A tryptophan on a β-strand of the target, an Hcp1 family type VI secretion system effector, offered a binder both a backbone to pair with and a broad ring to lean against. An 89-residue minibinder met the backbone with its own strand and the ring with its third helix. All structures and binding effects described here were computed rather than measured.

Target sequence: MRTHDSFLKLKNIKGQSKHKKAEDQIELVGWRWGVQNASSSSTAAGLSVGKAVPDELTFVHDYDTASTALMMACAKGTHIDDGKLTVFVAGEGQQEYLTVTLKGVMVTSVKHSTTEEGLLQETVTLAFHDIEFEHKALDDKGKPQASSKCGWNVKSTEVR

Starting binder: DNSFSFNFENDDMSYEDVKKQMEKNLKFMKKAYKKMKKELGKDDPETKEQKKIIKEREKVFKKFKKEAKDTEDPFELFILYLIFLFAGQ

Predicted starting complex, target first:
């Protein structure tokens, strides 16, 4: 069961969010990101099996004012300097819980579908040069306790 | 390929799910390491790199089992898995 609200800010692309901490951002239905182990057996360079290779980030949103800009960015290969995905814990206070910061972003895919209710949704895939996660642990009162960061520069393959 | 992804909308990810995934990854890496030793030799830079990554991931896995057993937050578990994957890289 979903207990979080997620929003995406992409530089120069406005969505329709009315959330006071995420105004004009793209309101997400969902998102996913993953890591896979690189296969080494198919290339002359590739016997380093098990190194982590990041996936592109995929999100779903209802068709909104960002949709035309996302499609044009995909078609043109537009470079987007910055992206920020913010996850808020649902409920009172709407605490910021996870932040995903992207740099050097490109829209690589935009696909349309309809829900059972007939609403138009888009599934959008982002490539990036750098991804950083910040997680804020919350106590029983919803107060931030500590944060942890990790990041990955995809171009340089540096992890921090 | 052994891949792993998180769906933050629909995943009911638990400690046991992440533990199992770390075990699968280590098994996969060790199997690949045996092949690398046979085909490239144990002194090959790539074979050495694979061994280094396995060693570092094992350290993180041991710490995960001792310290994260009671973790229920799926995002915290996701971050811990990333730390495991980045170990030694």
């Amino acid at each position: 069961m979903r207990t979080h609200d997620s929003f995406l800010k992409l530089k120069n692309i406005k969505g329709q969010s009315k959330h006071k901490k995420a105004e004009d951002q793209i309101e997400l239905v969902g998102w996913r990101w993953g890591v896979q182990n690189a296969s080494s057996s198919s290339t002359a360079a590739g016997l380093s099996v098990g190194k982590a290779v990041p996936d592109e980030l995929t999100f779903v949103h209802d068709y909104d004012t960002a949709s035309t800009a996302l499609m044009m960015a995909c078609a043109k290969g537009t470079h987007i300097d910055d992206g920020k995905l913010t996850v808020f814990v649902a409920g009172e206070g709407q605490q910021e819980y996870l932040t995903v910061t992207l740099k050097g972003v490109m829209v690589t895919s935009v696909k349309h579908s309809t829900t059972e209710e007939g609403l138009l949704q888009e599934t959008v895939t982002l490539a990036f040069h750098d991804i950083e996660f910040e997680h804020k642990a919350l106590d029983d009162k919803g107060k931030p306790q500590a944060s942890s960061k990790c990041g990955w520069n995809v171009k340089s393959t540096e992890v921090r | 390929d052994n891949s792993f992804s998180f769906n933050f909308e629909n995943d009911d990810m638990s400690y046991e799910d992440v533990k199992k995934q770390m075990e699968k990854n280590l098994k996969f890496m060790k199997k690949a390491y045996k092949k690398m030793k046979k085909e490239l030799g144990k002194d090959d830079p790539e074979t050495k790199e694979q061994k280094k990554i396995i060693k570092e991931r094992e350290k993180v896995f041991k710490k995960f089992k001792k310290e994260a057993k009671d973790t229920e937050d799926p995002f915290e578990l996701f971050i811990l898995y990333l730390i495991f994957l980045f170990a030694g890289q």

Each variant was built on the incumbent, the best design so far. Target residues are labelled as such, and all others belong to the binder.

The first swap, I83L, changed a third-helix residue with no lasting target contact. Against the incumbent, it was predicted to leave binding about the same. The leucine only grazed target C150, probably too lightly to matter.

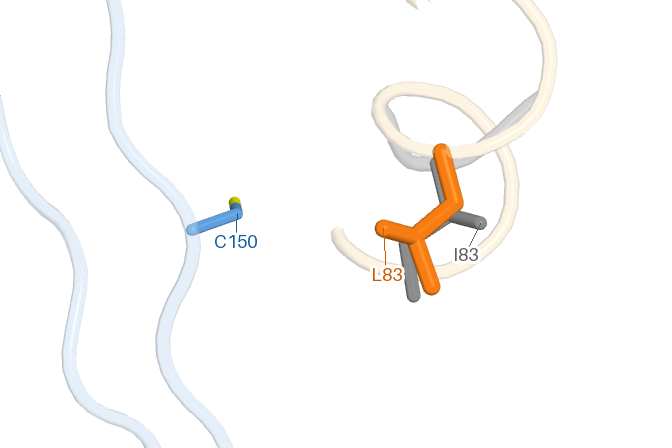
I83L beside target C150, with the old side chain gray, the new one orange and the target's residues blue. The close-ups each come from a single predicted structure, whose polar contacts are dashed; some don't hold up in repeat predictions, and the text doesn't count them.

S3E/N7M/Q50I altered the strand, where S3 rested on target Q36 and N7 brushed target W31 and R32, and the second helix, where Q50 touched target V49 and hydrogen-bonded to its backbone. With these swaps in, predicted affinity held. E3 kept its partner, M7 settled on target R32, and I50 skimmed target V49 and G50 without the hydrogen bond. Small gains and losses may have cancelled.

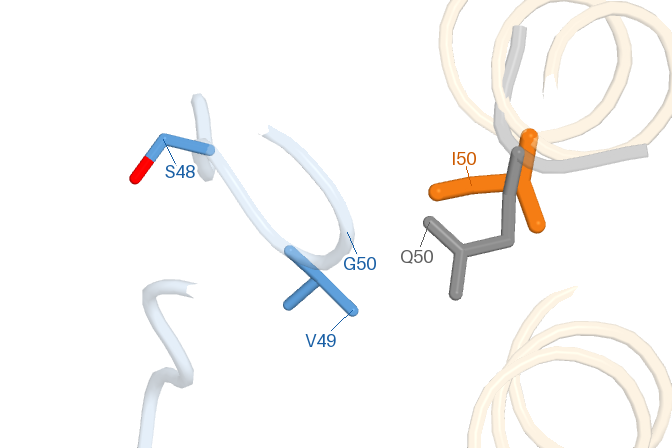
Q50I with target S48, V49 and G50.

R57N replaced a second-helix arginine that hydrogen-bonded to the backbone of target G50. Computed affinity was maintained. The shorter asparagine made no stable contact and Q89 left target A52, but new packing by I83, L85 and F86 may have compensated.

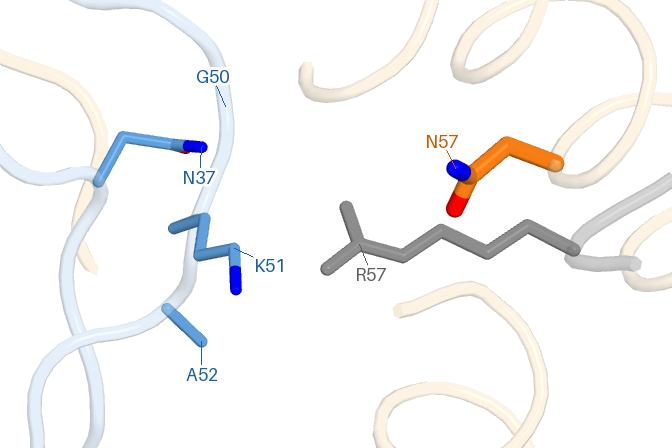
R57N with target N37, G50, K51 and A52.

N7E put a negative charge where the strand brushed target W31 and R32. The predicted verdict on binding was steady. Glutamate lay against target R32, but no salt bridge appeared, a reminder that neighboring opposite charges need not pair.

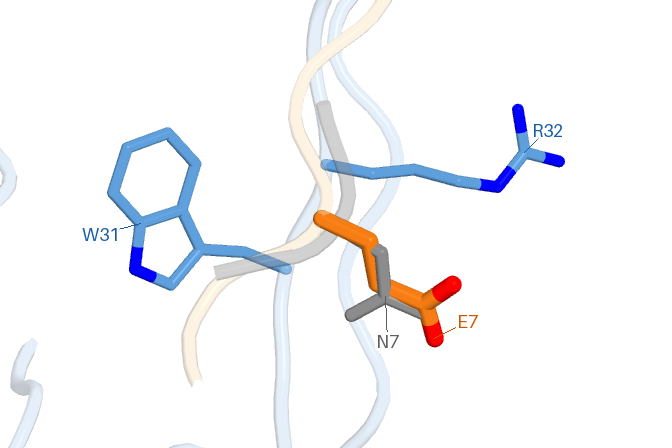
N7E beside target W31 and R32.

Q50M removed the second-helix amide bonded to the backbone of target V49. The variant was predicted to bind about as well as the incumbent. The methionine's placement was uncertain, so its contacts could not explain the result.

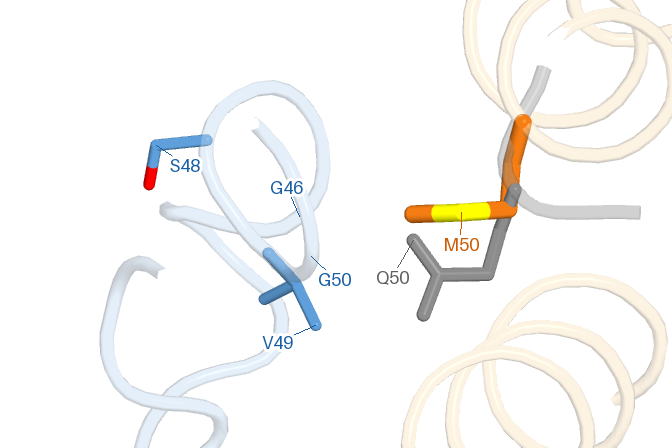
Q50M with target G46, S48, V49 and G50.

E9I changed a loop glutamate that touched target G30 and formed a salt bridge with target R2. With isoleucine installed, modelled affinity stayed level. I9 spread across target G30, W31 and R32, perhaps offsetting the loss of the salt bridge and of backbone hydrogen bonds from F4 and F6 to target V35 and W33.

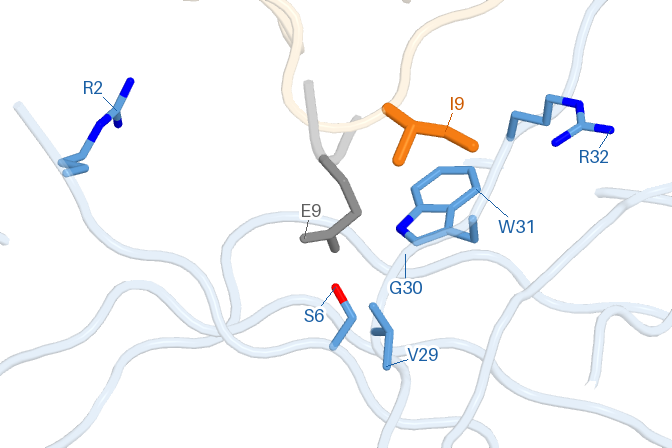
E9I with target R2, G30, W31 and R32.

F8I/D11N/F86L spanned distant regions. In the loop after the strand, F8 met target W31 through packing and backbone pairing, while D11 had no regular partner; on the third helix, F86 lay against target W152 and V159. Predicted affinity improved, and this variant became the incumbent.

I8 kept the old contacts and added target H4 and G30, while F6 now leaned on target W31 and N7 on target R32. N11 remained unengaged, and L86 retained its predecessor's partners. A smaller residue at position 8 may have let the strand sit closer, although no swap was tested alone.

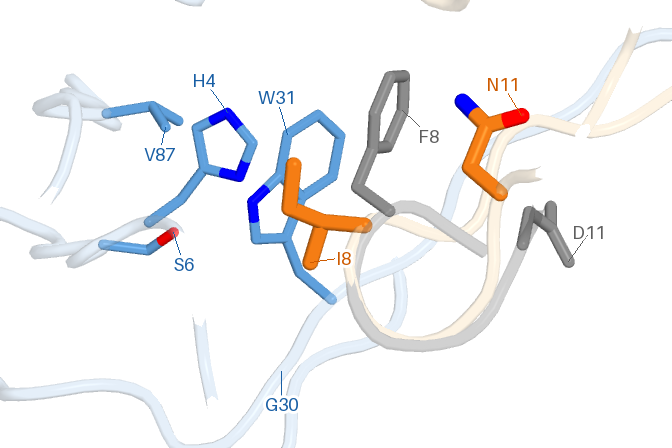
F8I and D11N with target H4, S6, G30, W31 and V87.

N7L revisited the strand residue now resting on target R32. The computed verdict was little change in binding. Leucine kept that contact and I79 reached target S148, but N2 and I8 lost their backbone pairing. Position 7 seemed tolerant of very different chemistries.

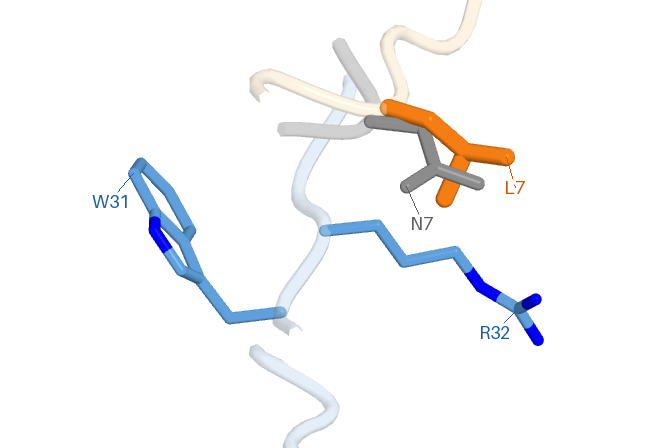
N7L beside target W31 and R32.

L85I moved the branch point of a third-helix side chain touching target V35. It was predicted to make a better binder than the incumbent, and was carried forward. I85 reached both target V35 and A52, and Y81 joined it on target V35, although F78 left target F133. Since the isomers have similar size and hydrophobicity, shape was the likely advantage.

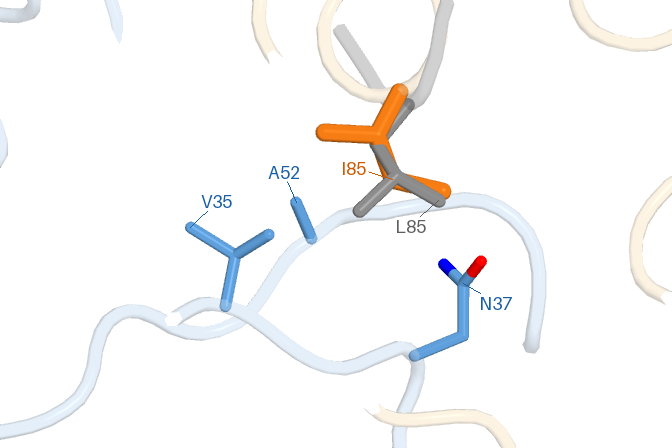
L85I with target V35, N37 and A52.

N7D/I53V/E76K changed residues of the strand, second helix and third helix that touched target R32, K51 and H135, respectively. With the swaps made, expected affinity held. D7 and K76 kept their partners, whereas the shorter V53 lost contact. A salt bridge from E9 to target R2 may have helped balance the loss.

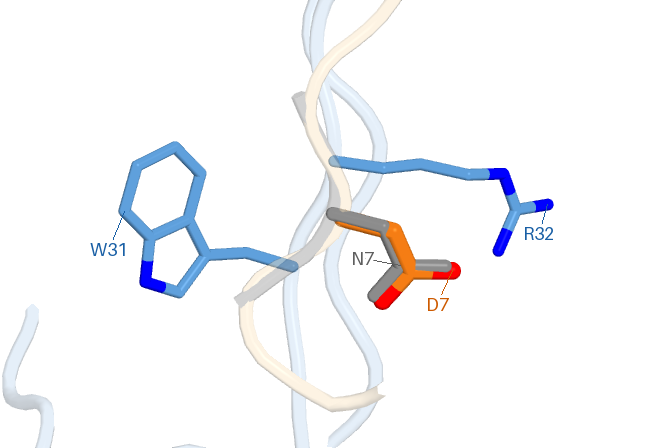
N7D beside target W31 and R32.

L86R introduced a charge where the third helix met target W152 and V159. Modelled affinity worsened. Arginine touched target C150, V159 and R160 and hydrogen-bonded to the backbone of the last, but left target W152. The new bond probably could not repay the cost of placing a charged residue on a nonpolar patch.

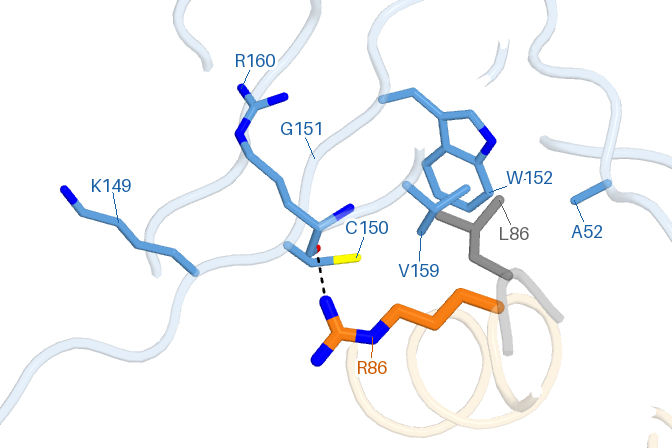
L86R with target C150, W152, V159 and R160.

F6A/I8L/I79V involved F6, which leaned on target W31 and paired with target W33; I8, which touched target H4, G30 and W31; and third-helix I79, which met target F133 and H135. The predicted verdict was weaker binding. A6 and V79 made only glancing contacts, and L8 retained just its packing on target W31. Thinner hydrophobic packing and lost backbone pairing were plausible causes, though the blame could not be divided among the swaps.

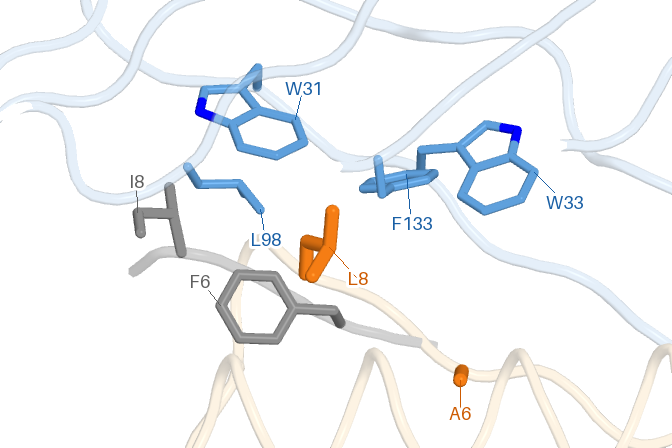
I8L and F6A with target W31, W33, L98 and F133, the old binder laid onto the new pose.

Y81W enlarged a third-helix ring resting on target V35. Against the incumbent, it was predicted to give a poorer binder. Tryptophan found no lasting target contact, suggesting that its wider ring could not settle where tyrosine had.

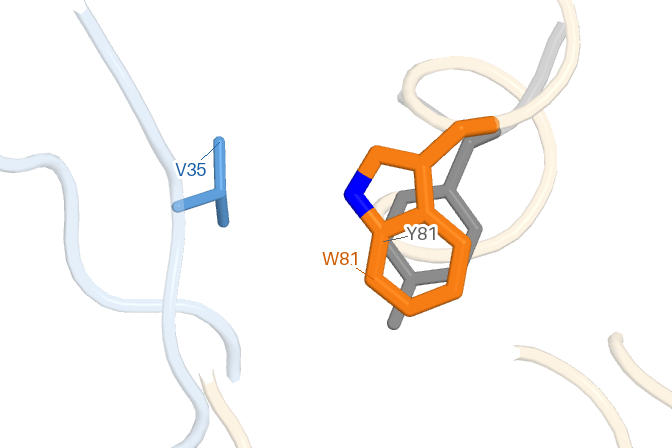
Y81W beside target V35.

S5N/D73L/L86A changed strand residue S5, which grazed target W33 and G34; loop residue D73, which hydrogen-bonded to target Y97 and H135; and L86, which covered target W152 and V159. With these swaps in, predicted affinity fell sharply. N5 settled on target G34, but L73 lost contact and A86 reached only target V159. Both the missing hydrogen bonds and the reduced nonpolar cover may have contributed.

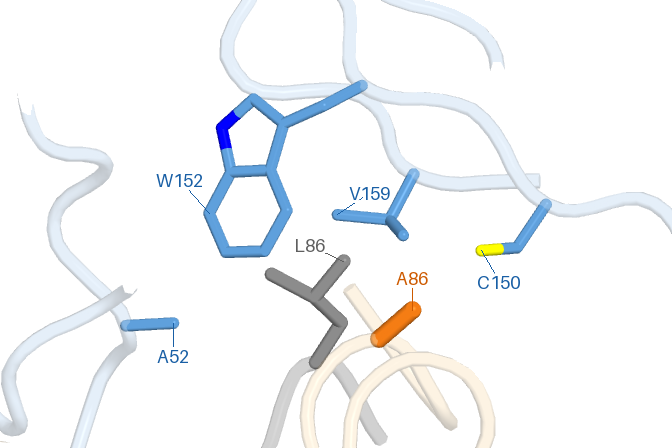
L86A with target A52, C150, W152 and V159.

F75A removed a third-helix ring lying against target Y97, L98, F133 and H135. Computed affinity improved greatly, and the variant became the incumbent. Alanine still touched all of these except target F133. Meanwhile, F6 reached target L98, F78 regained target F133, and I79 added target E134. The ring had probably acted as a wedge, keeping its neighbors from closing onto the target despite making contacts itself.

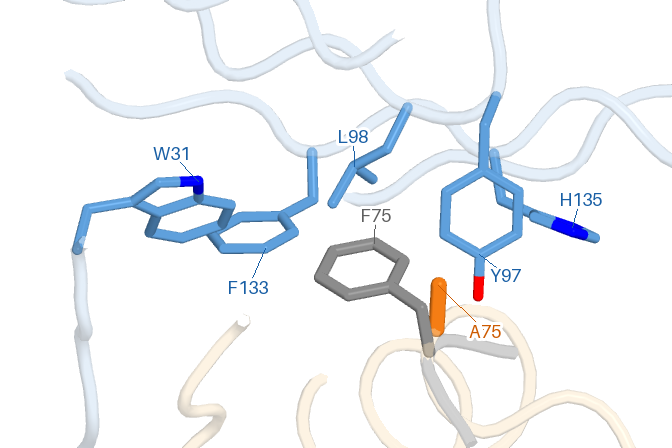
F75A with target W31, Y97, L98, F133 and H135.

The best design overall carried F8I/D11N/F75A/L85I/F86L. It was predicted to bind far better than the starting design, through a confidently modelled interface.

Final binder: DNSFSFNIENNDMSYEDVKKQMEKNLKFMKKAYKKMKKELGKDDPETKEQKKIIKEREKVFKKFKKEAKDTEDPAELFILYLIFILAGQ

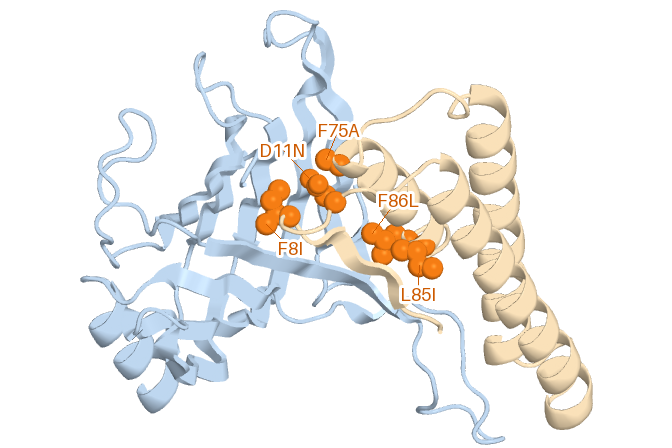
The whole final complex, with the target pale blue, the binder pale orange and side chains that differ from the start as orange spheres.

The predictions favored a binder that paired its backbone with target W31, W33, V35 and N37 and laid a hydrophobic helix face, including F78, I79 and L82, across the adjoining strands. On that helix they preferred a small residue at 75, tyrosine over tryptophan at 81, β-branched isoleucine at 85 and a medium-sized nonpolar residue at 86. They also supported an aromatic ring at 6, isoleucine at 8 and 79, and a hydrogen-bonding aspartate at 73, although that evidence came from combined swaps. Positions 7, 9, 50, 57 and 83 tolerated the replacements tried. The features to avoid were excess bulk at 75 or 81, arginine at 86, and combinations that stripped away both nonpolar packing and hydrogen bonds.